# Reading an antibody interface against a DUF6907 protein

The starting design is an antibody Fv directed at a DUF6907 domain-containing protein from Streptomyces. All structures and outcomes here are predicted by a model, and none comes from experiment.

Target: MTIIDRLPQIASDAPVPYTVTDAGNRAADLPAIQPGYRLVPALIGTRSAHQLAYIECANWCTEDHTEYPYMLDDIAHQGDEAHVSVPSFDNAFGVAHCLNARLYSDPASSDPRMRAAHILADDDTPLQAHLTEEMADQLADDFAAFAAHLRRLARSARLANQTAGGAE

Starting design: VH: EVQLVESGGGLVQPGRSLTLSCGASGFTFSRKYMHWVRQAPGKGLEWVSGIHPSGDPIGYADSVKGRFIISRDNAKNSLYLHMRSLTAEDTALYYCAKSFRFKGRSRYTLLYWGQGTLVTVSS VL: QSVLTQPPSVSAAPGQKVAISCSGSTSNIGKYGVSWYQQFPGTAPKLLLYDNKKRLSGIPDRFSGSKSGTSATLGITGLQTGDEAVYFCSTWDSSLYASLFGGGTKLTVL

Folding the sequences together gives this model.
Amino acid sequence: MTIIDRLPQIASDAPVPYTVTDAGNRAADLPAIQPGYRLVPALIGTRSAHQLAYIECANWCTEDHTEYPYMLDDIAHQGDEAHVSVPSFDNAFGVAHCLNARLYSDPASSDPRMRAAHILADDDTPLQAHLTEEMADQLADDFAAFAAHLRRLARSARLANQTAGGAE
Amino acid sequence: EVQLVESGGGLVQPGRSLTLSCGASGFTFSRKYMHWVRQAPGKGLEWVSGIHPSGDPIGYADSVKGRFIISRDNAKNSLYLHMRSLTAEDTALYYCAKSFRFKGRSRYTLLYWGQGTLVTVSS
Amino acid sequence: QSVLTQPPSVSAAPGQKVAISCSGSTSNIGKYGVSWYQQFPGTAPKLLLYDNKKRLSGIPDRFSGSKSGTSATLGITGLQTGDEAVYFCSTWDSSLYASLFGGGTKLTVL
């Protein structure tokens, strides 16, 4: 016997997160899975009162939902993180700044933009930015322009140092 | 079960170097931010440094900048702190800690801690 | 030398309530979420609260958190002798570019 437990409906047009407790071990009893999703194991509940259950998880999600117990409405999905660091030579330590980005969704959110797959970007602080695919494309164009300018700055610095060290 | 086990502490003379290790298990180490936090005897907690899953450091406390280097070896599930130019002010219990991310938030909220390894810097 | 200021100690009888303050600035508590940790003697810190007031799974609701301006507060009601510990606040600081801990508050339940 398959037991399905659903969150309350948040919006009439949104998929409702649910758990499956496979008491009968029958895959044929599962509900239709959203396209691009799979059922994965998860620890659902609190540290003192949780159980292993199955949840819908986006195919791009790399989170291990069995690492820590969450209430179902606290579960979010994340992909692998892309990362860029800014080095500094003057302290030999650490990264001056990081920029990170990954796919993200919060299926229990009341905001449809948060439920949809989108890009979560942050730096080495706790602040976050949520980007649509269009915003991420525009940011990528801006980074390309910035990268071209950074190369021009590197060339200018080389020329300046050659001029200072060399005779005309 | 998440486990973090620090090692490498001991008694060292001022000006010397020491490398701390933290062995990790029970989670996908290569995808987690890791941190060192220290506690001097009779004092509070001080964040020392953190490191991105890729191995890039995310920062250092001002008190250790220029002297300490954080690193990781994801193949060995190990976190390291290389400490140079030690002084008496570096005497502390050094904790390895794993970040907690709730809905993509906060890589500086520390859910799992080791039991610490004691470093004593004394003549 | 903690940037985040906590009282060194507080005390109350079993069953009573206490509030533990954590005072900071616009570069830390005024901008970022506050976490609270509990530490018993001889043990590692234990996360209680994060993002100002969210309880970690399994923490009883008699532990609460709040933030106003550049100050945060940990509230504990229904005190038990098992609550005796040192409590630390923590948050990020944009000026220091570092994670910070408060100096810690020792709670005594008499």

Numbering runs sequentially along each chain, and residues without a heavy-chain or light-chain label belong to the target.

The heavy chain makes most of the contacts. Its CDR-H1 meets Thr62, Glu67 and Asp80, CDR-H2 lies against the strand carrying His83, and CDR-H3 reaches from Tyr68 to the loop around Asp124 and Pro126. The light chain also touches Tyr68 and that loop. Each design is compared with the reference, the best design so far.

## Design 1

The heavy chain takes arginine in place of Asp56, which hydrogen-bonds to His83 and Ser85, and lysine in place of Arg107, which pairs with Asp122 but sits near the target's positive Arg102.

The modelled interface improves, and both mutations enter the reference. Heavy-chain Arg56 forms a salt bridge with Asp124 and rests on Val95 and Cys98. Heavy-chain Lys107 keeps the Asp122 bridge without crowding Arg102. Better charge matching at either site may explain the gain.

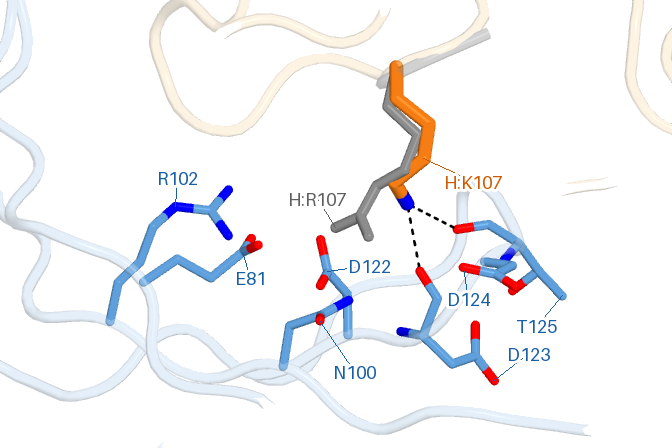
Lysine in place of heavy-chain Arg107 near the target's Arg102 and Asp122, with the old side chain gray, the new one orange and target residues blue. The close-ups each come from a single predicted structure, whose polar contacts are dashed; some don't hold up in repeat predictions, and the text doesn't count them.

## Design 2

Valine goes in place of heavy-chain Gly104, whose backbone hydrogen-bonds to Gln128. Isoleucine goes in place of heavy-chain Tyr108, which covers Asp124, Thr125 and Pro126 and bonds to the Asp124 backbone.

The modelled interface deteriorates. The valine only grazes Gln128, and the isoleucine retains just Pro126. Branched side chains may suit neither the backbone geometry glycine allows nor the surface a ring covers.

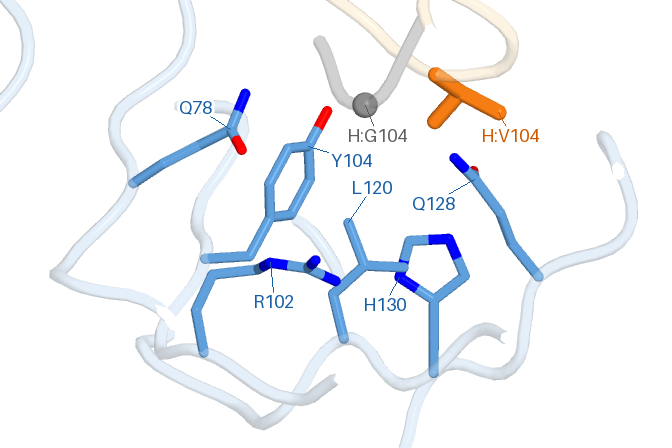
Valine in place of heavy-chain Gly104, with the target's Tyr104, Leu120 and Gln128.

## Design 3

This design has aspartate in place of heavy-chain Arg31, which engages Thr62 and Asp80, and proline in place of heavy-chain His52, which bonds to Glu81 and leans on His83.

The modelled interface deteriorates sharply. The aspartate finds no stable partner, and the proline merely brushes Asp124. Neither can donate a hydrogen bond to the nearby acids, a likely cost.

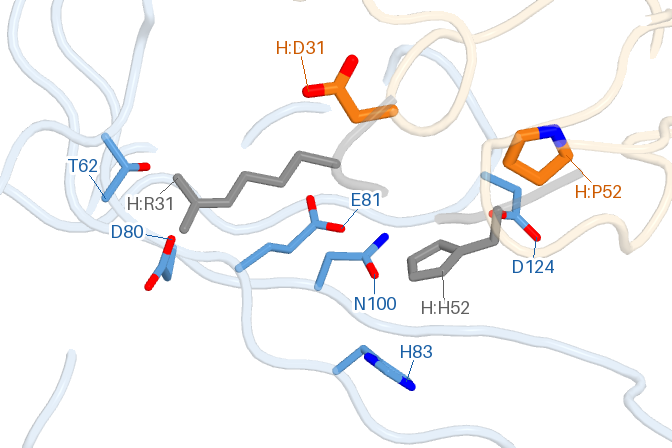
Aspartate in place of heavy-chain Arg31 and proline in place of heavy-chain His52, with Thr62, Asp80, Glu81 and His83.

## Design 4

Leucine appears in place of heavy-chain Pro53, which has no steady contact, and aspartate in place of heavy-chain Arg101, which bridges to Glu81 but lies against Arg102.

Here the modelled interface improves, and both are carried forward. Heavy-chain Asp101 hydrogen-bonds to Gln78 and, through its backbone, to Tyr70, while the leucine scarcely reaches Glu81. Relief of repulsion from Arg102 plausibly outweighs the lost salt bridge, though the leucine may also contribute.

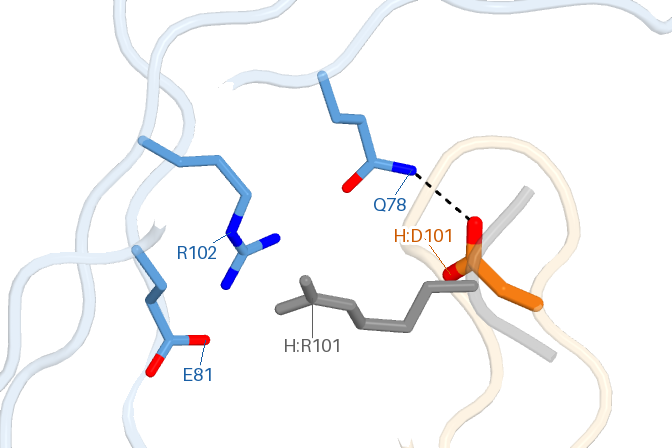
Aspartate in place of heavy-chain Arg101, with the target's Gln78, Glu81 and Arg102.

## Design 5

The heavy chain receives proline in place of both Ile58, which rests on Asp124, and Tyr108, which lies across the Asp124 loop.

A large deterioration of the modelled interface follows. Heavy-chain Pro58 touches Phe93 instead, and heavy-chain Pro108 loses steady contact. Stripping cover from the loop probably hurts, and proline may also distort the CDRs.

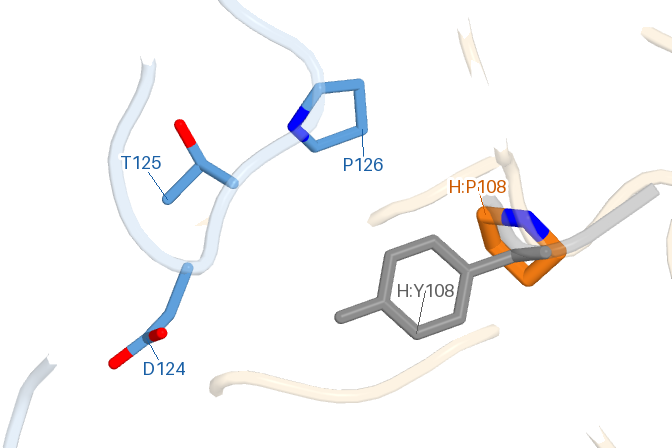
Proline in place of heavy-chain Tyr108, beside Asp124, Thr125 and Pro126.

## Design 6

The mutations are aspartate in place of heavy-chain Leu53, at the edge of Glu81, and phenylalanine in place of light-chain Tyr32, which sits on Pro126 and Leu127.

The modelled interface deteriorates. The phenylalanine preserves that packing, whereas the aspartate brings negative charge close to Glu81, making repulsion the likelier cause.

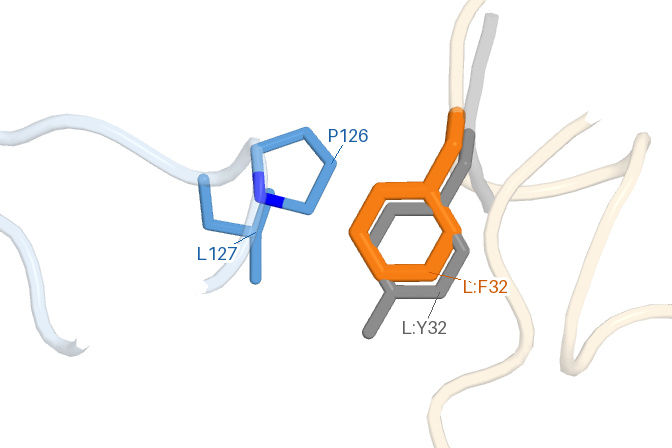
Phenylalanine in place of light-chain Tyr32, with Pro126 and Leu127.

## Design 7

Valine stands in place of heavy-chain Gly59, which skims Phe93, and methionine in place of heavy-chain Phe100, which packs against Tyr68 and Tyr70.

The result is a poorer modelled interface. The valine makes no lasting contact, and the methionine hardly meets Tyr70. A flexible side chain probably fits these tyrosines less well than a ring does.

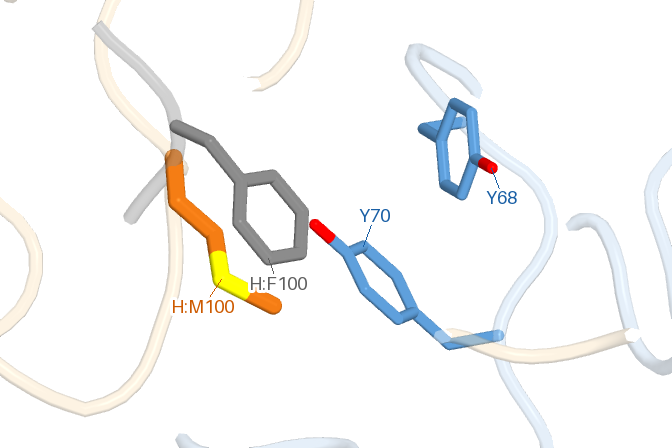
Methionine in place of heavy-chain Phe100, with Tyr68 and Tyr70.

## Design 8

Arginine returns in place of heavy-chain Asp101, the partner of Tyr70 and Gln78, and in place of heavy-chain Lys107, the partner of Asp122.

The modelled interface deteriorates. Between them, the arginines form salt bridges with Glu63, Glu81, Asp122 and Asp124, yet both lie near Arg102. Extra bridges apparently cannot offset crowding a positive charge.

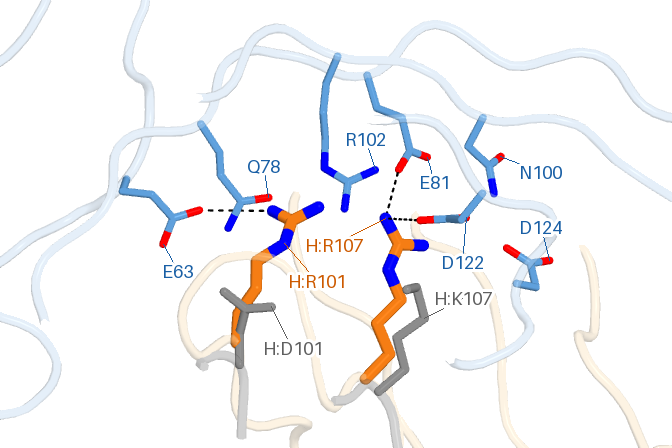
Arginine in place of heavy-chain Asp101 and Lys107, with the target's Glu63, Glu81, Arg102, Asp122 and Asp124.

## Design 9

The heavy chain gets threonine in place of Arg31, which holds Thr62 and Asp80, and tyrosine in place of Arg105, which lightly touches Pro126 and Gln128.

This pair makes the modelled interface deteriorate. The tyrosine stays peripheral, and the threonine has no steady partner. Losing the arginine's reach to Asp80 and Thr62 seems the main cost, echoing design 3.

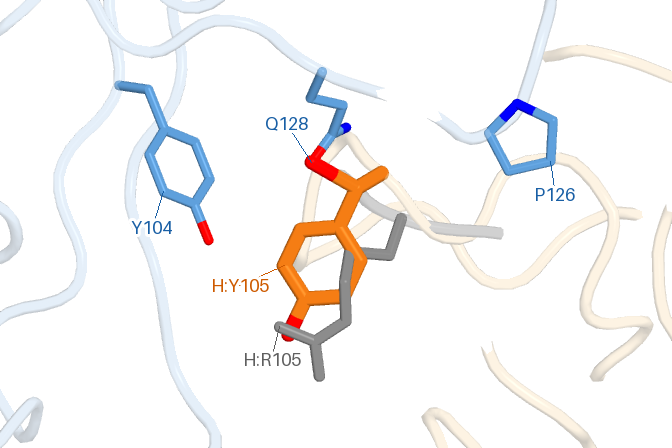
Tyrosine in place of heavy-chain Arg105, with the target's Tyr104, Pro126 and Gln128.

## Design 10

Tyrosine is put in place of heavy-chain Thr28, which hydrogen-bonds to Glu67, and arginine in place of heavy-chain Tyr108 on the Asp124 loop.

The modelled interface deteriorates greatly. The new tyrosine trades Glu67 for packing on Asp64. The arginine still bonds to the Asp124 backbone but leaves Thr125 and Pro126, suggesting that this bond cannot replace a ring, although either mutation could be responsible.

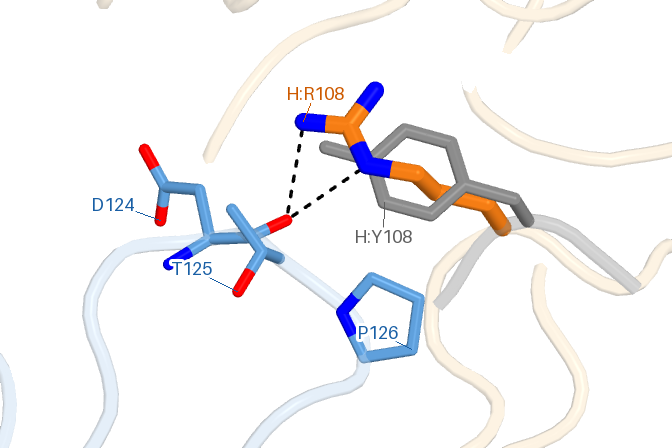
Arginine in place of heavy-chain Tyr108, with Asp124, Thr125 and Pro126.

## Design 11

Now asparagine sits in place of heavy-chain Arg105, on the fringe of Pro126 and Gln128, and phenylalanine in place of heavy-chain Tyr108, which bonds to and covers the Asp124 loop.

The modelled interface is essentially unchanged, so the reference stands. The asparagine remains marginal. The phenylalanine drops the hydrogen bond but still lies on Thr125 and Pro126, implying that the ring matters more than the hydroxyl.

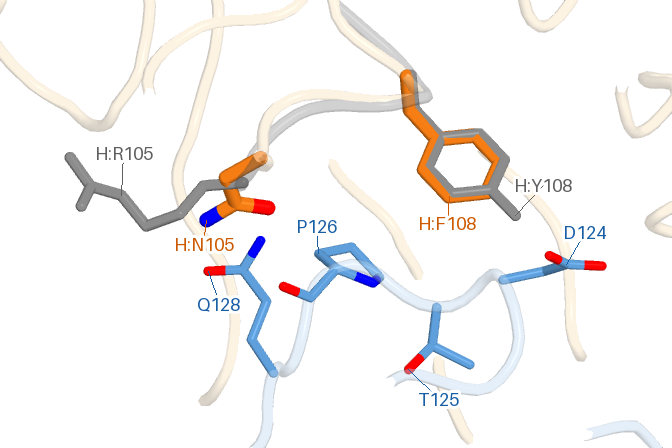
Asparagine in place of heavy-chain Arg105 and phenylalanine in place of heavy-chain Tyr108, with Asp124, Thr125, Pro126 and Gln128.

## Design 12

The light chain takes tyrosine in place of Trp92, which touches Pro126, and arginine in place of Tyr97, which touches Thr125.

The modelled interface improves, and both join the reference. Light-chain Tyr92 spans Thr125 and Pro126, while the arginine has no stable contact. The smaller ring may fit better, but the contacts do not clearly explain the gain.

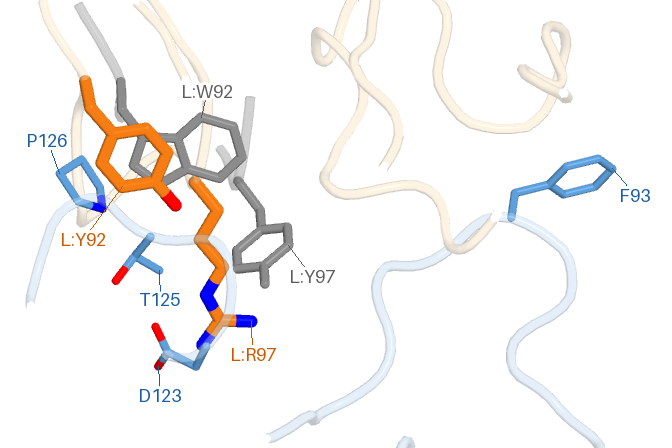
Tyrosine in place of light-chain Trp92 and arginine in place of light-chain Tyr97, with Phe93, Thr125 and Pro126.

## Design 13

Glycine comes in place of heavy-chain Tyr33, which bonds to and packs against Asp124. Threonine comes in place of heavy-chain His52, which bonds to Glu81 and Asn100 and contacts His83 and Asp124.

The modelled interface deteriorates severely. The glycine loses contact and the threonine only skims Asp124. Removing both polar rings probably leaves a gap and unsatisfied target groups.

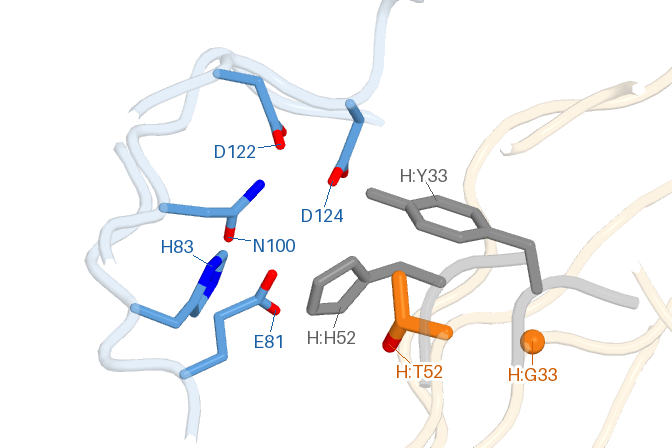
Glycine in place of heavy-chain Tyr33 and threonine in place of heavy-chain His52, with Glu81, His83, Asn100 and Asp124.

## Design 14

Phenylalanine goes in place of heavy-chain Arg56, which bonds to Ser85 and Asn100 and pairs with Asp124. Proline goes in place of heavy-chain Tyr108, which rests on Thr125 and Pro126.

The modelled interface deteriorates by a wide margin. The phenylalanine packs against Val95, His97, Cys98 and Asp124 without the polar links, and the proline keeps only Pro126. Both losses may count, but this proline also accompanies the large drop in design 5.

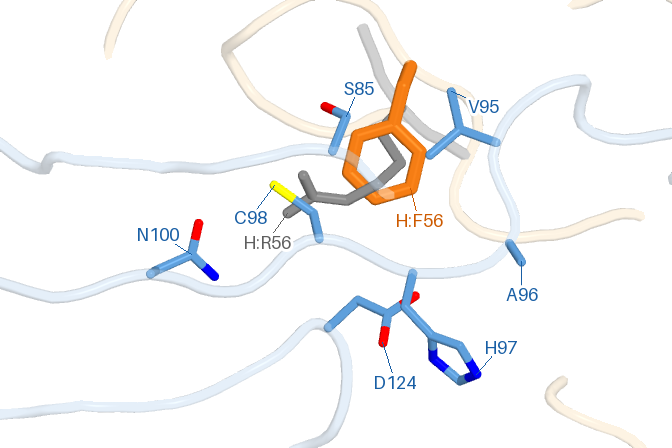
Phenylalanine in place of heavy-chain Arg56, with Ser85, Val95, His97, Cys98, Asn100 and Asp124.

## What the target wants

Design 12 is the best overall, with a confidently predicted interface far better than the starting one. It carries heavy-chain Leu53, Arg56, Asp101 and Lys107, plus light-chain Tyr92 and Arg97.

Its sequence: VH: EVQLVESGGGLVQPGRSLTLSCGASGFTFSRKYMHWVRQAPGKGLEWVSGIHLSGRPIGYADSVKGRFIISRDNAKNSLYLHMRSLTAEDTALYYCAKSFDFKGRSKYTLLYWGQGTLVTVSS VL: QSVLTQPPSVSAAPGQKVAISCSGSTSNIGKYGVSWYQQFPGTAPKLLLYDNKKRLSGIPDRFSGSKSGTSATLGITGLQTGDEAVYFCSTYDSSLRASLFGGGTKLTVL

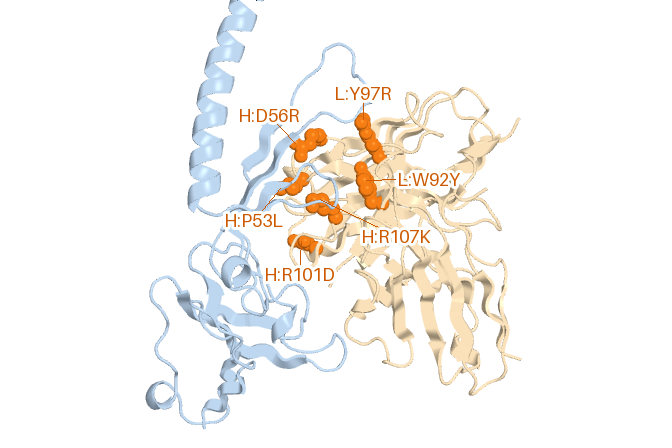
The whole final complex, with the target pale blue, the binder pale orange and side chains that differ from the start as orange spheres.

Because the mutations come in pairs, individual preferences remain inferences. The predictions favor positive side chains facing the target's acids: heavy-chain Arg31 at Asp80, Arg56 at Asp124 and Lys107 at Asp122. Near the target's Arg102, they prefer aspartate at heavy-chain 101 and lysine at heavy-chain 107 over arginines.

They also favor rings: tyrosine or phenylalanine at heavy-chain 108 and tyrosine at light-chain 92 over Thr125 and Pro126, and heavy-chain Phe100 against Tyr68 and Tyr70. Heavy-chain Thr28, Tyr33, His52 and Gly104 supply hydrogen bonds that appear worth keeping, whereas heavy-chain 105 tolerates asparagine.

The predictions argue against negative charge at heavy-chain 31 or 53, proline at heavy-chain 52, 58 or 108, and trading well-placed polar or aromatic side chains for ones that cannot reach their partners.